A binder for this site on the START domain-containing protein from Prosthecochloris faces a mixed chemical problem. Aromatic side chains on a helix sit among a glutamate and a lysine, and nearby lies a proline-rich loop bearing a tryptophan. Covering the greasy parts releases water, but any charged or polar group covered along with them needs a new partner.

The target sequence is: MTEAQGSGDAGHELHLFDDIQWDFRVEHKDIRVYSAPLEESGLLGFRGVVSFQADLKKLVGLFHDTDSYHRWVHQLSSMKLLERGEGLRYVMQQVINAPWPLPPREMIVRTSLAEAGEDAIAVFMISDPDFLPRDTRYCRVERTFGKWVFEPLENRSIRITFMMFVDPGPDIPASIANTAMFEVPFYSLQKLRRLAQDDSYQPAFPDEISRYLMIE

The starting nanobody is: QVQLQESGGGLVQAGGSLRLSCAASGRTDSVNTMGWFRQAPGKEREFVAAINWVLGLINYADSVKGRFTISRDNAKNTVYLQMNSLKPEDTAVYYCAAGEGFFSPGGIDYWGQGTQVTVSS

Predicted structure:
């Protein structure tokens, strides 16, 4: 089972996506995108991978800076921080554009950060669809989960892997949903890389993360 | 600003073919996807086909698979919709759409003015 169980069990979530046979789809501008069947519905999971010279603290800061998510999260139309906790334990409302003419998707997601083996860290994202009352302007995503992995490499490079699954709701056929979701890891990683390399962007690094993650 | 200009619509008998064109002009450097939607009288606008040339993605509505082909001329910033084996139910105004990703963002979209396709039985 690849589905994460309840909030707060970061050890269980570390195995999310571990036994997936990923099919390569495309490489463009050093970003590789893969997909895999994860459910009987025909919906696919997606994996994006990129490596570049980066500061790990800045990357963690980027996830802490929830006000700037619109600069790199693909198709994000709005984001609200609903709850803030240590270790990037946030609850966020994210409104994501959907293929026209469908209403935007609303994701209520819980995040957390954990160590992911030797010097690597992971950020998990798991849906919490009952955290807020339903809003008829949006189609509420009932089930989504995702995992970001940051692996330090040689020459001050970091490999970033983003894996995700979203069930966008019943009014989008699987083939259209899969095509739209194909774009998410590519454009999000592309924009994240650009922002991470922008010397004028310097997000705060939350000091409690150092104690929590044992980052040197 | 991006401007989209459709052409190629018209009247054709069932079983016939038409080719639609959509030329993009203006600030097109952020446009990675173009495609076609259609709206029949009394119906909601529906997806027909799209191409994302950065990622090499092409998708079609089930109702047109095997009959319609979308393609792009990179040098002219132009996409084409080759429509073969046309049926009366393909009668609609066809709109070009453009944006950064597949199916255009839900916020600001670029749309053409539309071109009429009429398929007589």
């Amino acid at each position: 089972m690849t589905e994460a169980q309840g909030s707060g069990d970061a050890g269980h979530e570390l195995h999310l996506f571990d036994d997936i046979q990923w099919d390569f789809r495309v490489e463009h501008k050093d970003i590789r995108v893969y997909s895999a069947p994860l459910e009987e519905s025909g919906l696919l999971g997606f994996r994006g991978v990129v490596s570049f010279q980066a500061d790990l603290k800045k990357l963690v800061g980027l996830f802490h800076d929830t006000d700037s998510y619109h600069r790199w999260v693909h198709q994000l139309s709005s984001m609200k921080l609903l709850e803030r906790g240590e270790g990037l334990r946030y609850v966020m409302q994210q409104v994501i554009n959907a293929p026209w003419p469908l209403p935007p998707r609303e994701m209520i997601v819980r995040t957390s950060l954990a160590e992911a083996g030797e010097d690597a860290i992971a950020v998990f994202m798991i849906s919490d669809p009952d955290f807020l009352p339903r809003d008829t302007r949006y189609c509420r995503v009932e089930r989504t989960f995702g995992k970001w992995v940051f692996e330090p490499l040689e020459n001050r490079s970091i490999r970033i892997t983003f894996m995700m699954f979203v069930d966008p709701g019943p009014d989008i056929p699987a083939s259209i949903a899969n095509t739209a979701m194909f774009e998410v890891p590519f454009y999000s990683l592309q924009k994240l890389r650009r922002l991470a390399q922008d010397d004028s962007y310097q997000p705060a690094f939350p000091d409690e993360i150092s104690r929590y993650l044992m980052i040197e | 600003q991006v401007q989209l200009q459709e052409s190629g619509g018209g009247l054709v008998q069932a079983g016939g073919s038409l080719r639609l064109s959509c030329a993009a002009s203006g600030r097109t450097d952020s446009v990675n996807t173009m495609g076609w939607f259609r709206q029949a009288p009394g119906k909601e606008r529906e997806f027909v086909a799209a191409i994302n040339w950065v990622l090499g993605l092409i998708n079609y509505a089930d109702s047109v698979k095997g009959r319609f082909t979308i393609s792009r001329d990179n040098a002219k910033n132009t996409v084409y919709l080759q429509m073969n084996s046309l049926k009366p139910e393909d009668t609609a105004v066809y709109y070009c759409a453009a944006g950064e990703g597949f199916f255009s963002p839900g916020g600001i979209d670029y749309w053409g003015q539309g071109t009429q396709v009429t398929v007589s039985s």

Residues are numbered sequentially along each chain, not by an antibody scheme. Every structure and effect on binding here is a computer prediction rather than a measurement. Each step mutates the working design, the best binder so far, and mutations carry forward only if they improve on it.

The first step is Thr33→Tyr + Asn52→Thr + Phe102→Lys, spanning the three binding loops, or CDRs. Thr33 in CDR1 grazes target Glu183, Asn52 in CDR2 hydrogen-bonds to target Glu183 and Tyr187, and Phe102 in CDR3 rests against target Thr179 and Glu183. Predicted binding is greatly reduced. No reliable arrangement of the complex emerges, so contacts cannot tell us which mutation is responsible.

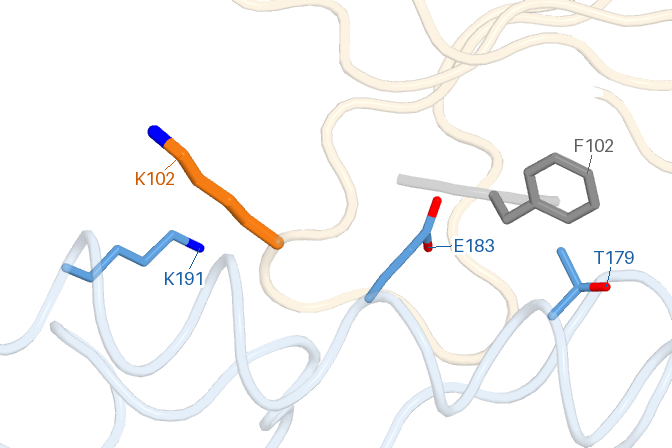
Phe102→Lys is overlaid on the earlier pose near target Thr179, Glu183 and Lys191, with the old side chain gray, the new one orange and target residues blue. Throughout, dashed lines are the polar contacts of just the one model drawn; a bond that most other predictions lack is treated as absent in the text.

Next comes Asn52→Asp + Val54→Ile + Pro105→Ser. Asn52 has the hydrogen bonds just described, Val54 in CDR2 lies against target His28 and Phe186, and Pro105 in CDR3 has no lasting contact. The predicted effect is strongly positive, and this becomes the working design. Asp52 keeps the Tyr187 bond, Ile54 keeps valine's partners, Ser105 brushes target Trp100, and binder Phe102 now reaches target Gln75 and Asn97. The larger isoleucine and resettled CDR3 may outweigh the repulsion between Asp52 and target Glu183, though no mutation is isolated.

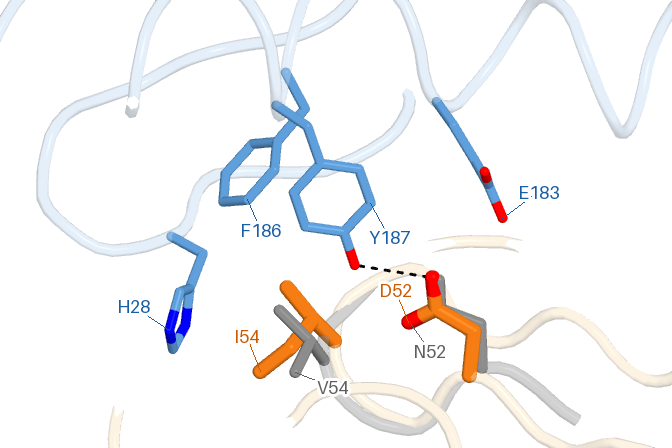
Val54→Ile and Asn52→Asp are shown with target His28, Glu183, Phe186 and Tyr187.

Phe103→Lys + Ser104→Gln alters CDR3, where Phe103 shares a backbone hydrogen bond with target Trp100 and Ser104 touches target Asn97. Predicted binding is reduced. Lys103 now meets Asn97 and Gln104 meets target Trp100 and Pro101, while binder Phe102 takes over the backbone bond and leaves target Gln75 and Asn97. The loop seems to slip by a residue into a poorer fit.

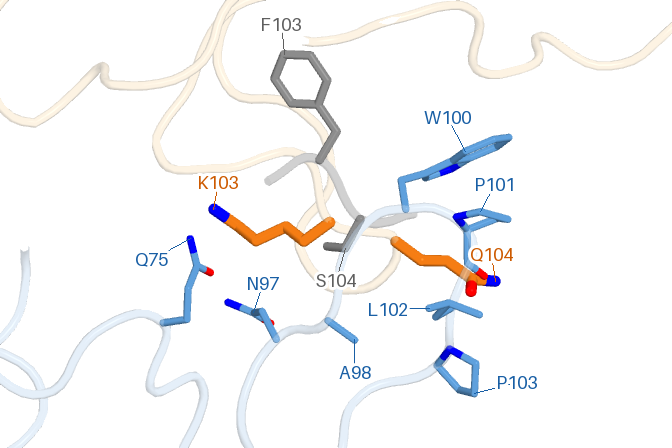
Ser104→Gln and Phe103→Lys appear near target Asn97, Trp100 and Pro101, with the old binder overlaid on the new pose.

In Gly56→Pro + Ser105→Arg, the CDR2 glycine has no stable partner and the serine only skims target Trp100. Predicted binding is improved, so both mutations are kept. Pro56 settles against target Val26 and Phe182, and Arg105 lies along target Trp100 and Pro101. Both plausibly bury surface that the small residues leave open, and proline may also stiffen CDR2.

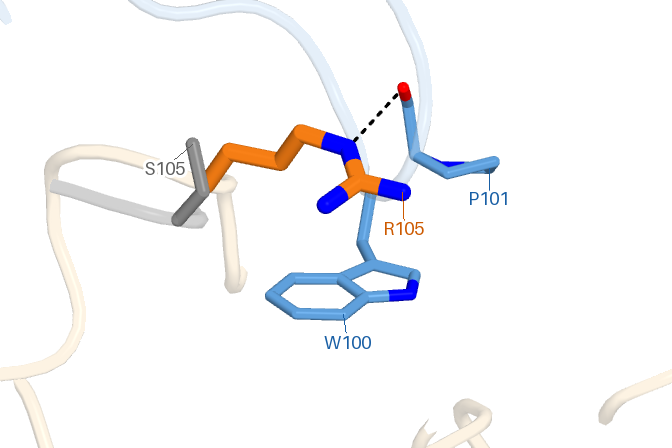
Ser105→Arg is shown beside target Trp100 and Pro101.

The next step is Asp52→Asn + Phe102→Ile + Arg105→Pro. Asp52 sits by target Glu183 and Tyr187, and Arg105 by Trp100 and Pro101. Phe102 nestles among target Gln75, Asn97, Ala98, Pro99, Ala180 and Glu183. The predicted effect is negative. Asn52 removes the charge repulsion and Pro105 retains arginine's partners, but Ile102, despite keeping its backbone bonds, packs only against target Pro99, Thr179 and Ala180. A branched side chain probably fills this hollow less well than a ring.

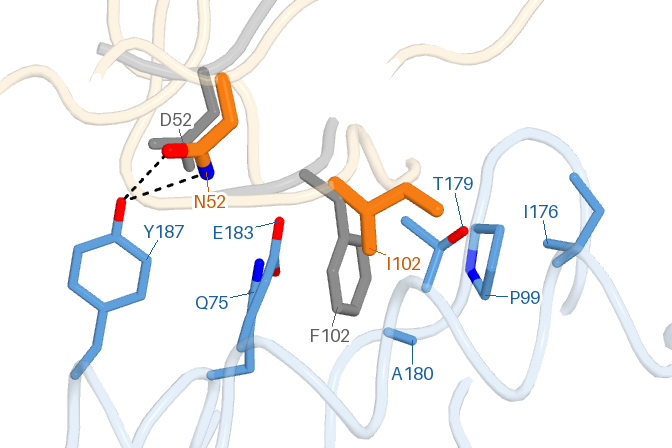
Phe102→Ile and Asp52→Asn are drawn with target Gln75, Pro99, Ala180, Glu183 and Tyr187.

Leu55→Phe + Ile58→Thr + Arg105→Gly changes a CDR2 leucine that touches target Phe182, Glu183, Phe186 and Tyr187, an isoleucine with no consistent contact, and the arginine on the target's tryptophan loop. Predicted binding is sharply reduced. The binder cannot be placed with confidence, so crowding by Phe55 and loss of the arginine's contacts are only guesses.

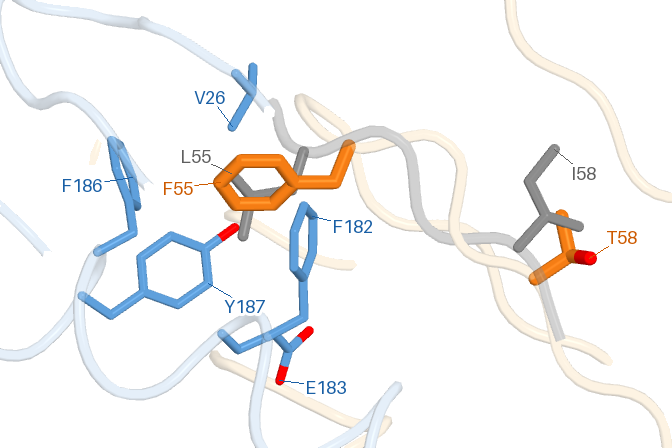
Leu55→Phe and Ile58→Thr are shown with target Val26, Phe182, Glu183, Phe186 and Tyr187.

With Ile54→Asn + Phe103→Met, the binder changes its contact with target His28 and Phe186 and the residue whose backbone bonds to target Trp100. The result is reduced predicted binding. Met103 preserves that bond, and Asn54 adds hydrogen bonds to target His28 and Tyr187. These may not repay the cost of stripping water from an amide, although losing the Phe103 ring could also matter.

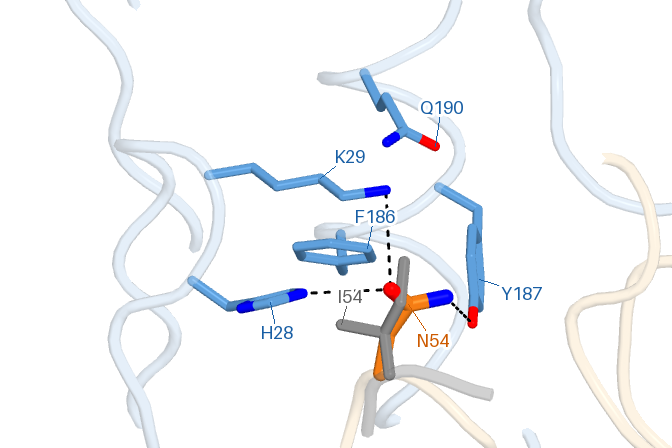
Ile54→Asn is shown among target His28, Phe186 and Tyr187.

Leu55→Asn + Phe103→Met + Gly106→Thr involves the leucine on the target helix, the same backbone link to Trp100, and a CDR3 glycine just within reach of target Asn97. The predicted effect is strongly negative. Asn55 hydrogen-bonds to target Glu183 and the Thr179 backbone, and Thr106 to Asn97. However, position 55 loses target Phe186 and Tyr187, and binder Pro56 loses target Val26. In this pose, polar bonds seem a poor exchange for nonpolar packing.

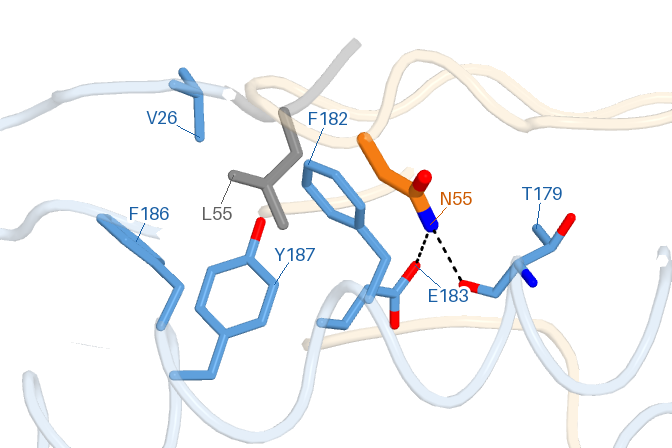
Leu55→Asn appears with target Val26, Thr179, Phe182, Glu183, Phe186 and Tyr187.

Phe102→Met + Phe103→Val replaces both CDR3 rings, the first lodged between the target's helix and loops, the second on the residue bonded to target Trp100. Predicted binding is greatly reduced. Met102 finds no stable contact, and Val103 touches target Pro99 without the backbone bond. The rings probably help seat this stretch of CDR3.

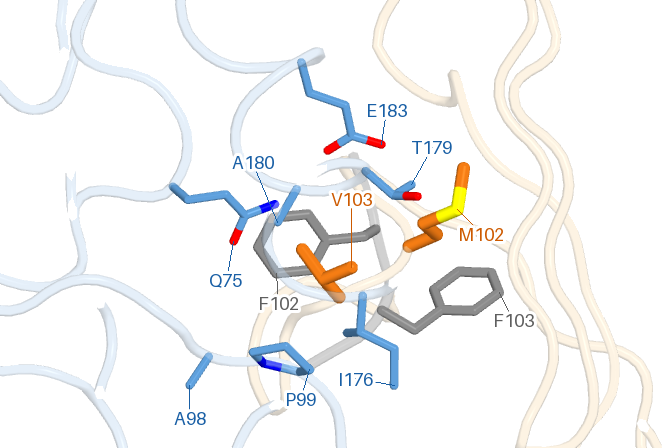
Phe102→Met and Phe103→Val are drawn near target Gln75, Ala98, Pro99, Ala180 and Glu183.

Now consider Asn32→Leu + Leu55→Asn + Pro56→Trp. Asn32 in CDR1 touches target Tyr187, Leu55 covers the helix, and Pro56 meets target Val26 and Phe182. Predicted binding is essentially unchanged, and the working design stays. The binder shifts: Leu32 lies against target Glu183, Phe186 and Tyr187, and Trp56 reaches target Arg25, Ser35, Leu44, Phe46 and Phe182. This new packing may offset the disengagement of Asn55 and the departure of binder framework residues Phe37 and Phe47 from target Trp100.

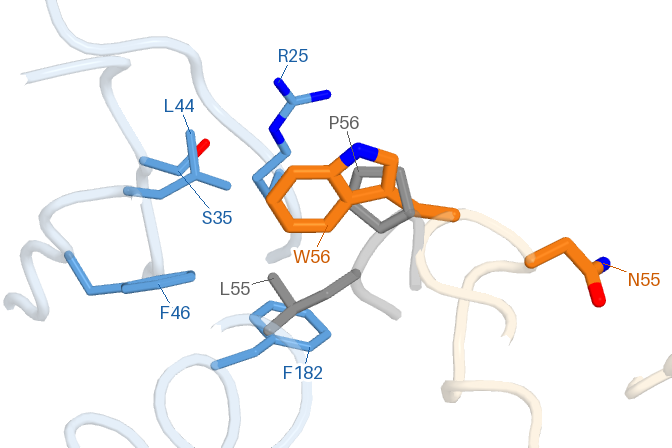
Pro56→Trp and Leu55→Asn appear with target Arg25, Leu44, Phe46 and Phe182, with the old binder overlaid on the new pose.

In Leu57→Lys + Glu100→Ser + Phe102→Tyr, the CDR2 leucine rests on target Thr179, Phe182 and Glu183, the CDR3 glutamate forms a salt bridge with target Lys191, and the phenylalanine fills its hollow. This step has a large negative predicted effect. Tyr102 keeps the ring's contacts and adds a bond to the target Asn97 backbone, while Lys57 pairs with Glu183. Ser100 merely grazes target His74, so the lost Lys191 bridge is a suspect, as is the cost of partly burying a lysine.

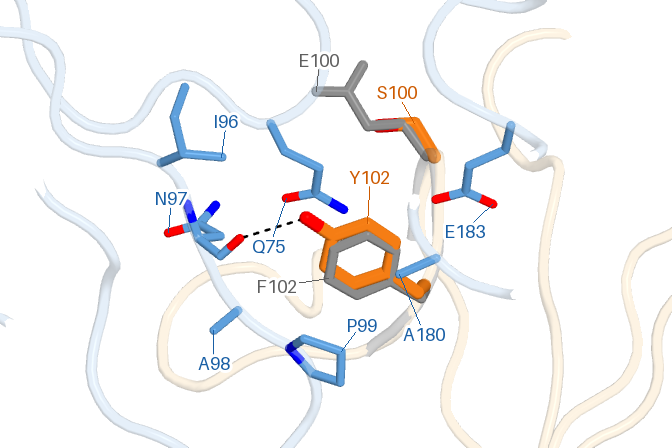
Phe102→Tyr and Glu100→Ser are shown with target Gln75, Asn97, Pro99 and Glu183.

Ile54→Val + Glu100→Ser + Phe102→Ile alters the contact with target His28 and Phe186, the bridge to target Lys191, and the ring in the hollow. Predicted binding is much reduced. Val54 keeps the same neighbors, but Ser100 bonds to target Gln75 instead, and Ile102 has no lasting contact. Losing the charge pair and the ring together is the likely cause.

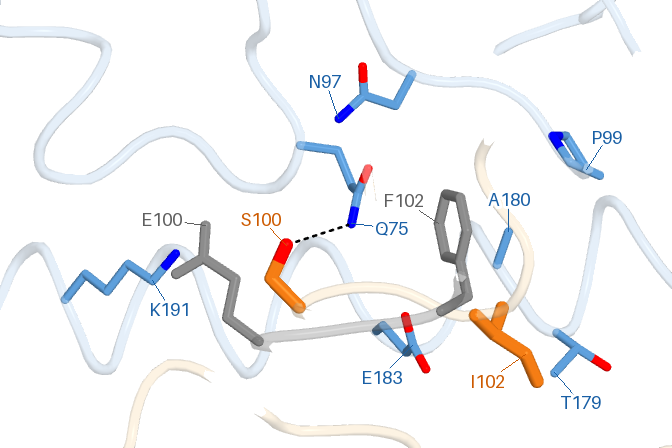
Phe102→Ile and Glu100→Ser appear near target Gln75, Pro99, Glu183 and Lys191.

Ile54→Leu + Leu57→Phe + Arg105→Glu follows. Ile54 meets target His28 and Phe186, Leu57 the helix, and Arg105 target Trp100 and Pro101. The predicted effect is strongly negative. Leu54 retains its partners, but Phe57 loses target Glu183, Glu105 loses Pro101, and binder Pro56 lifts off target Val26 and Phe182. The bulkier ring may displace CDR2, and the charge reversal may add to the cost.

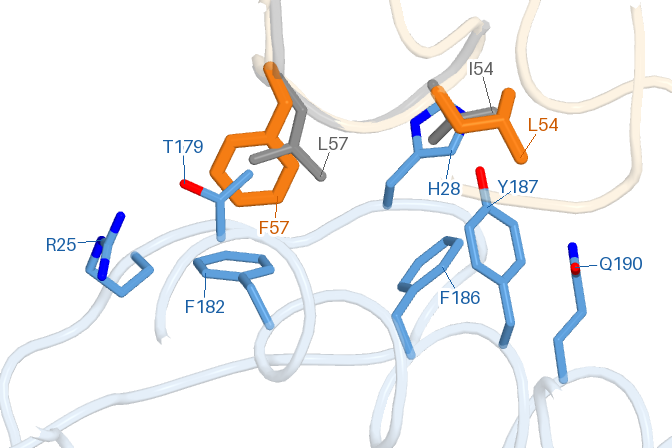
Ile54→Leu and Leu57→Phe are drawn with target His28, Thr179, Phe182 and Phe186.

Asp52→Arg + Ile54→Ala + Leu57→Arg falls wholly within CDR2, at residues that touch target Tyr187, Phe186 and Phe182, respectively. Predicted binding is severely reduced. There is no dependable model of the complex to explain why, though two long cations and a shortened hydrophobic side chain may fit poorly, even with target Glu183 nearby.

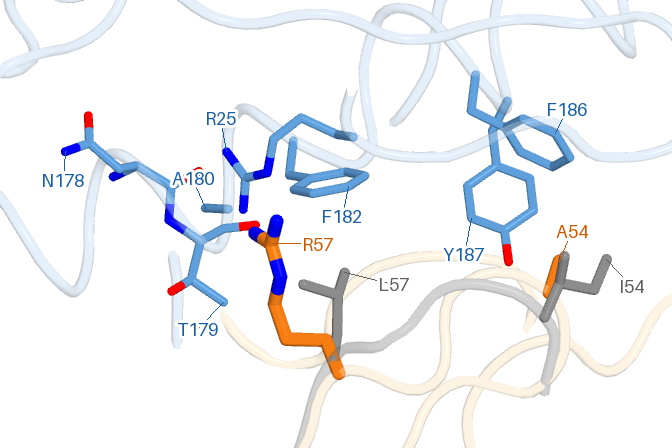
Ile54→Ala and Leu57→Arg are overlaid on the earlier pose near target Thr179, Phe182, Phe186 and Tyr187.

Asn59→Ser + Ile108→Val shortens a CDR2 residue touching target Thr179 and a CDR3 residue touching target Trp100. The predicted effect is large and negative. Neither replacement holds a contact, and binder Arg105 loses target Pro101. These peripheral residues may help position the loops, but the lost contacts hardly explain so large a change.

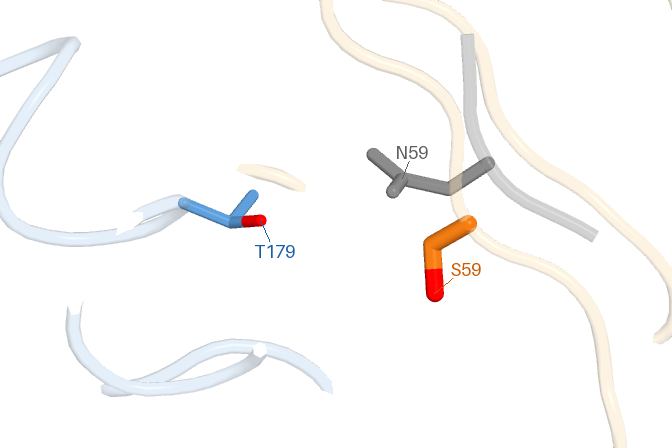
Asn59→Ser is shown beside target Thr179.

Leu55→Met + Phe102→Arg + Phe103→Tyr changes the leucine on the target helix, the ring in the hollow, and the backbone partner of target Trp100. Predicted binding is greatly reduced. The binder's placement is too uncertain to read contacts from, though burying arginine's charge where the ring sits would plausibly be costly.

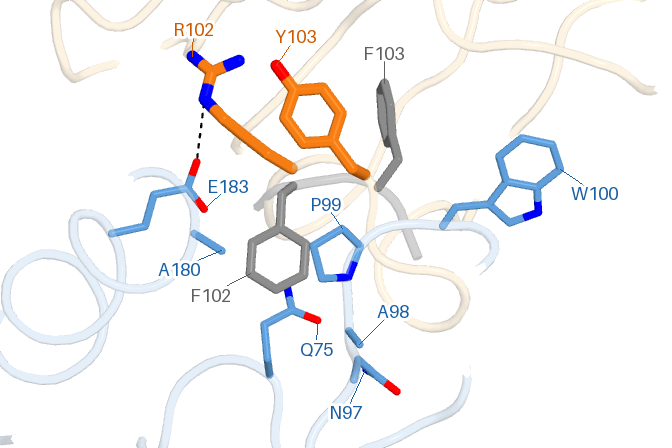
Phe102→Arg and Phe103→Tyr appear with target Gln75, Asn97, Pro99, Trp100 and Glu183.

In Trp53→Leu + Glu100→Asp + Ile108→Pro, the CDR2 tryptophan has no regular partner, the glutamate pairs with target Lys191, and the isoleucine touches target Trp100. Predicted binding is improved, and all three join the working design. Asp100 keeps the salt bridge, while Leu53 and Pro108 make no persistent contact. Binder Asp52 now also presses against target Tyr187, and binder Arg105 moves from Trp100 to target Pro103. A shorter acid and a proline may restrain CDR3 usefully, but the contributions cannot be separated.

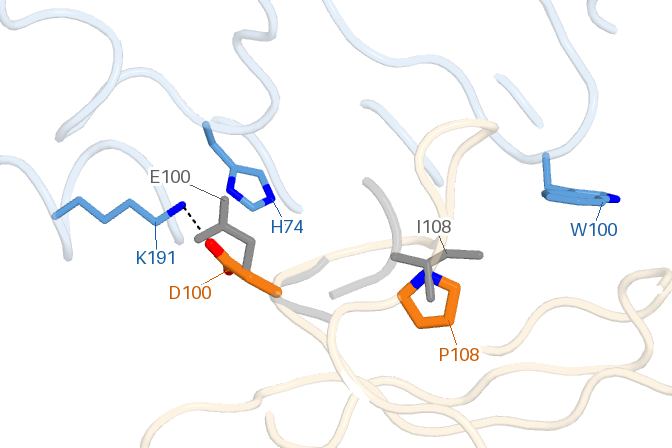
Glu100→Asp and Ile108→Pro are drawn with target His74, Trp100 and Lys191.

Ser104→Thr + Arg105→Asp replaces a serine against target Asn97 and an arginine that now bonds to the target Pro101 backbone and rests on Pro103. The predicted effect is strongly negative. Thr104 keeps its contact, but Asp105 only skims target Ala98 and Trp100, and binder Phe37 loses Trp100. Aspartate has neither arginine's reach nor its side-chain hydrogen-bond donors, which probably matters along this loop.

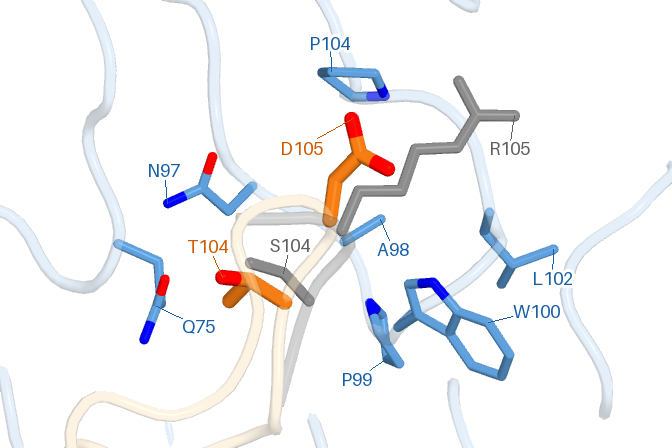
Arg105→Asp and Ser104→Thr are shown near target Asn97, Ala98, Pro99 and Trp100.

The best design overall carries Asn52→Asp + Trp53→Leu + Val54→Ile + Gly56→Pro + Glu100→Asp + Pro105→Arg + Ile108→Pro. Its predicted binding is greatly improved over the start, and its interface is modelled with confidence.

Its sequence is: QVQLQESGGGLVQAGGSLRLSCAASGRTDSVNTMGWFRQAPGKEREFVAAIDLILPLINYADSVKGRFTISRDNAKNTVYLQMNSLKPEDTAVYYCAAGDGFFSRGGPDYWGQGTQVTVSS

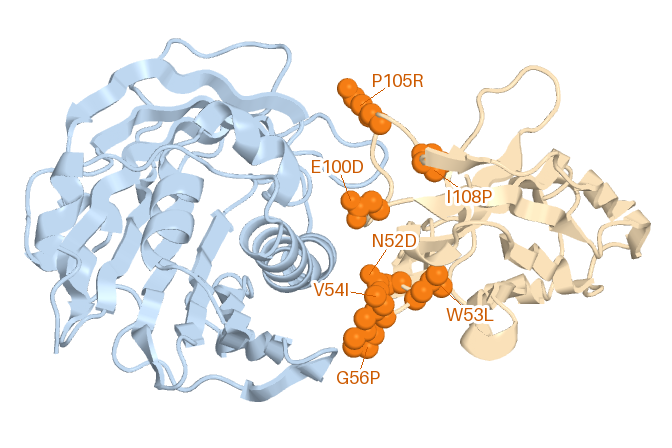
The whole final complex shows the target in pale blue and the binder in pale orange, with side chains that differ from the start as orange spheres.

The predictions favor a compact, nonpolar CDR2 surface, in which Ile54, Leu55, Pro56 and Leu57 cover the target's helix aromatics and adjacent Val26 and His28, while Asp52 hydrogen-bonds to target Tyr187. In CDR3 they favor an acid at 100 for target Lys191, phenylalanine at 102 between helix and loops, a backbone bond from Phe103 to target Trp100, and a long arginine at 105 along the target's prolines. Framework Phe37 and Phe47 supply aromatic packing against Trp100.

Because mutations come in groups, the warnings are inferences. In this pose, the predictions disfavor polar or much bulkier replacements at binder positions 54, 55 and 57, a nonaromatic residue at 102, loss of the acid at 100, an acid at 105, and trimming 59 and 108 together. Above all, they caution against giving up well-fitted nonpolar packing for extra hydrogen bonds.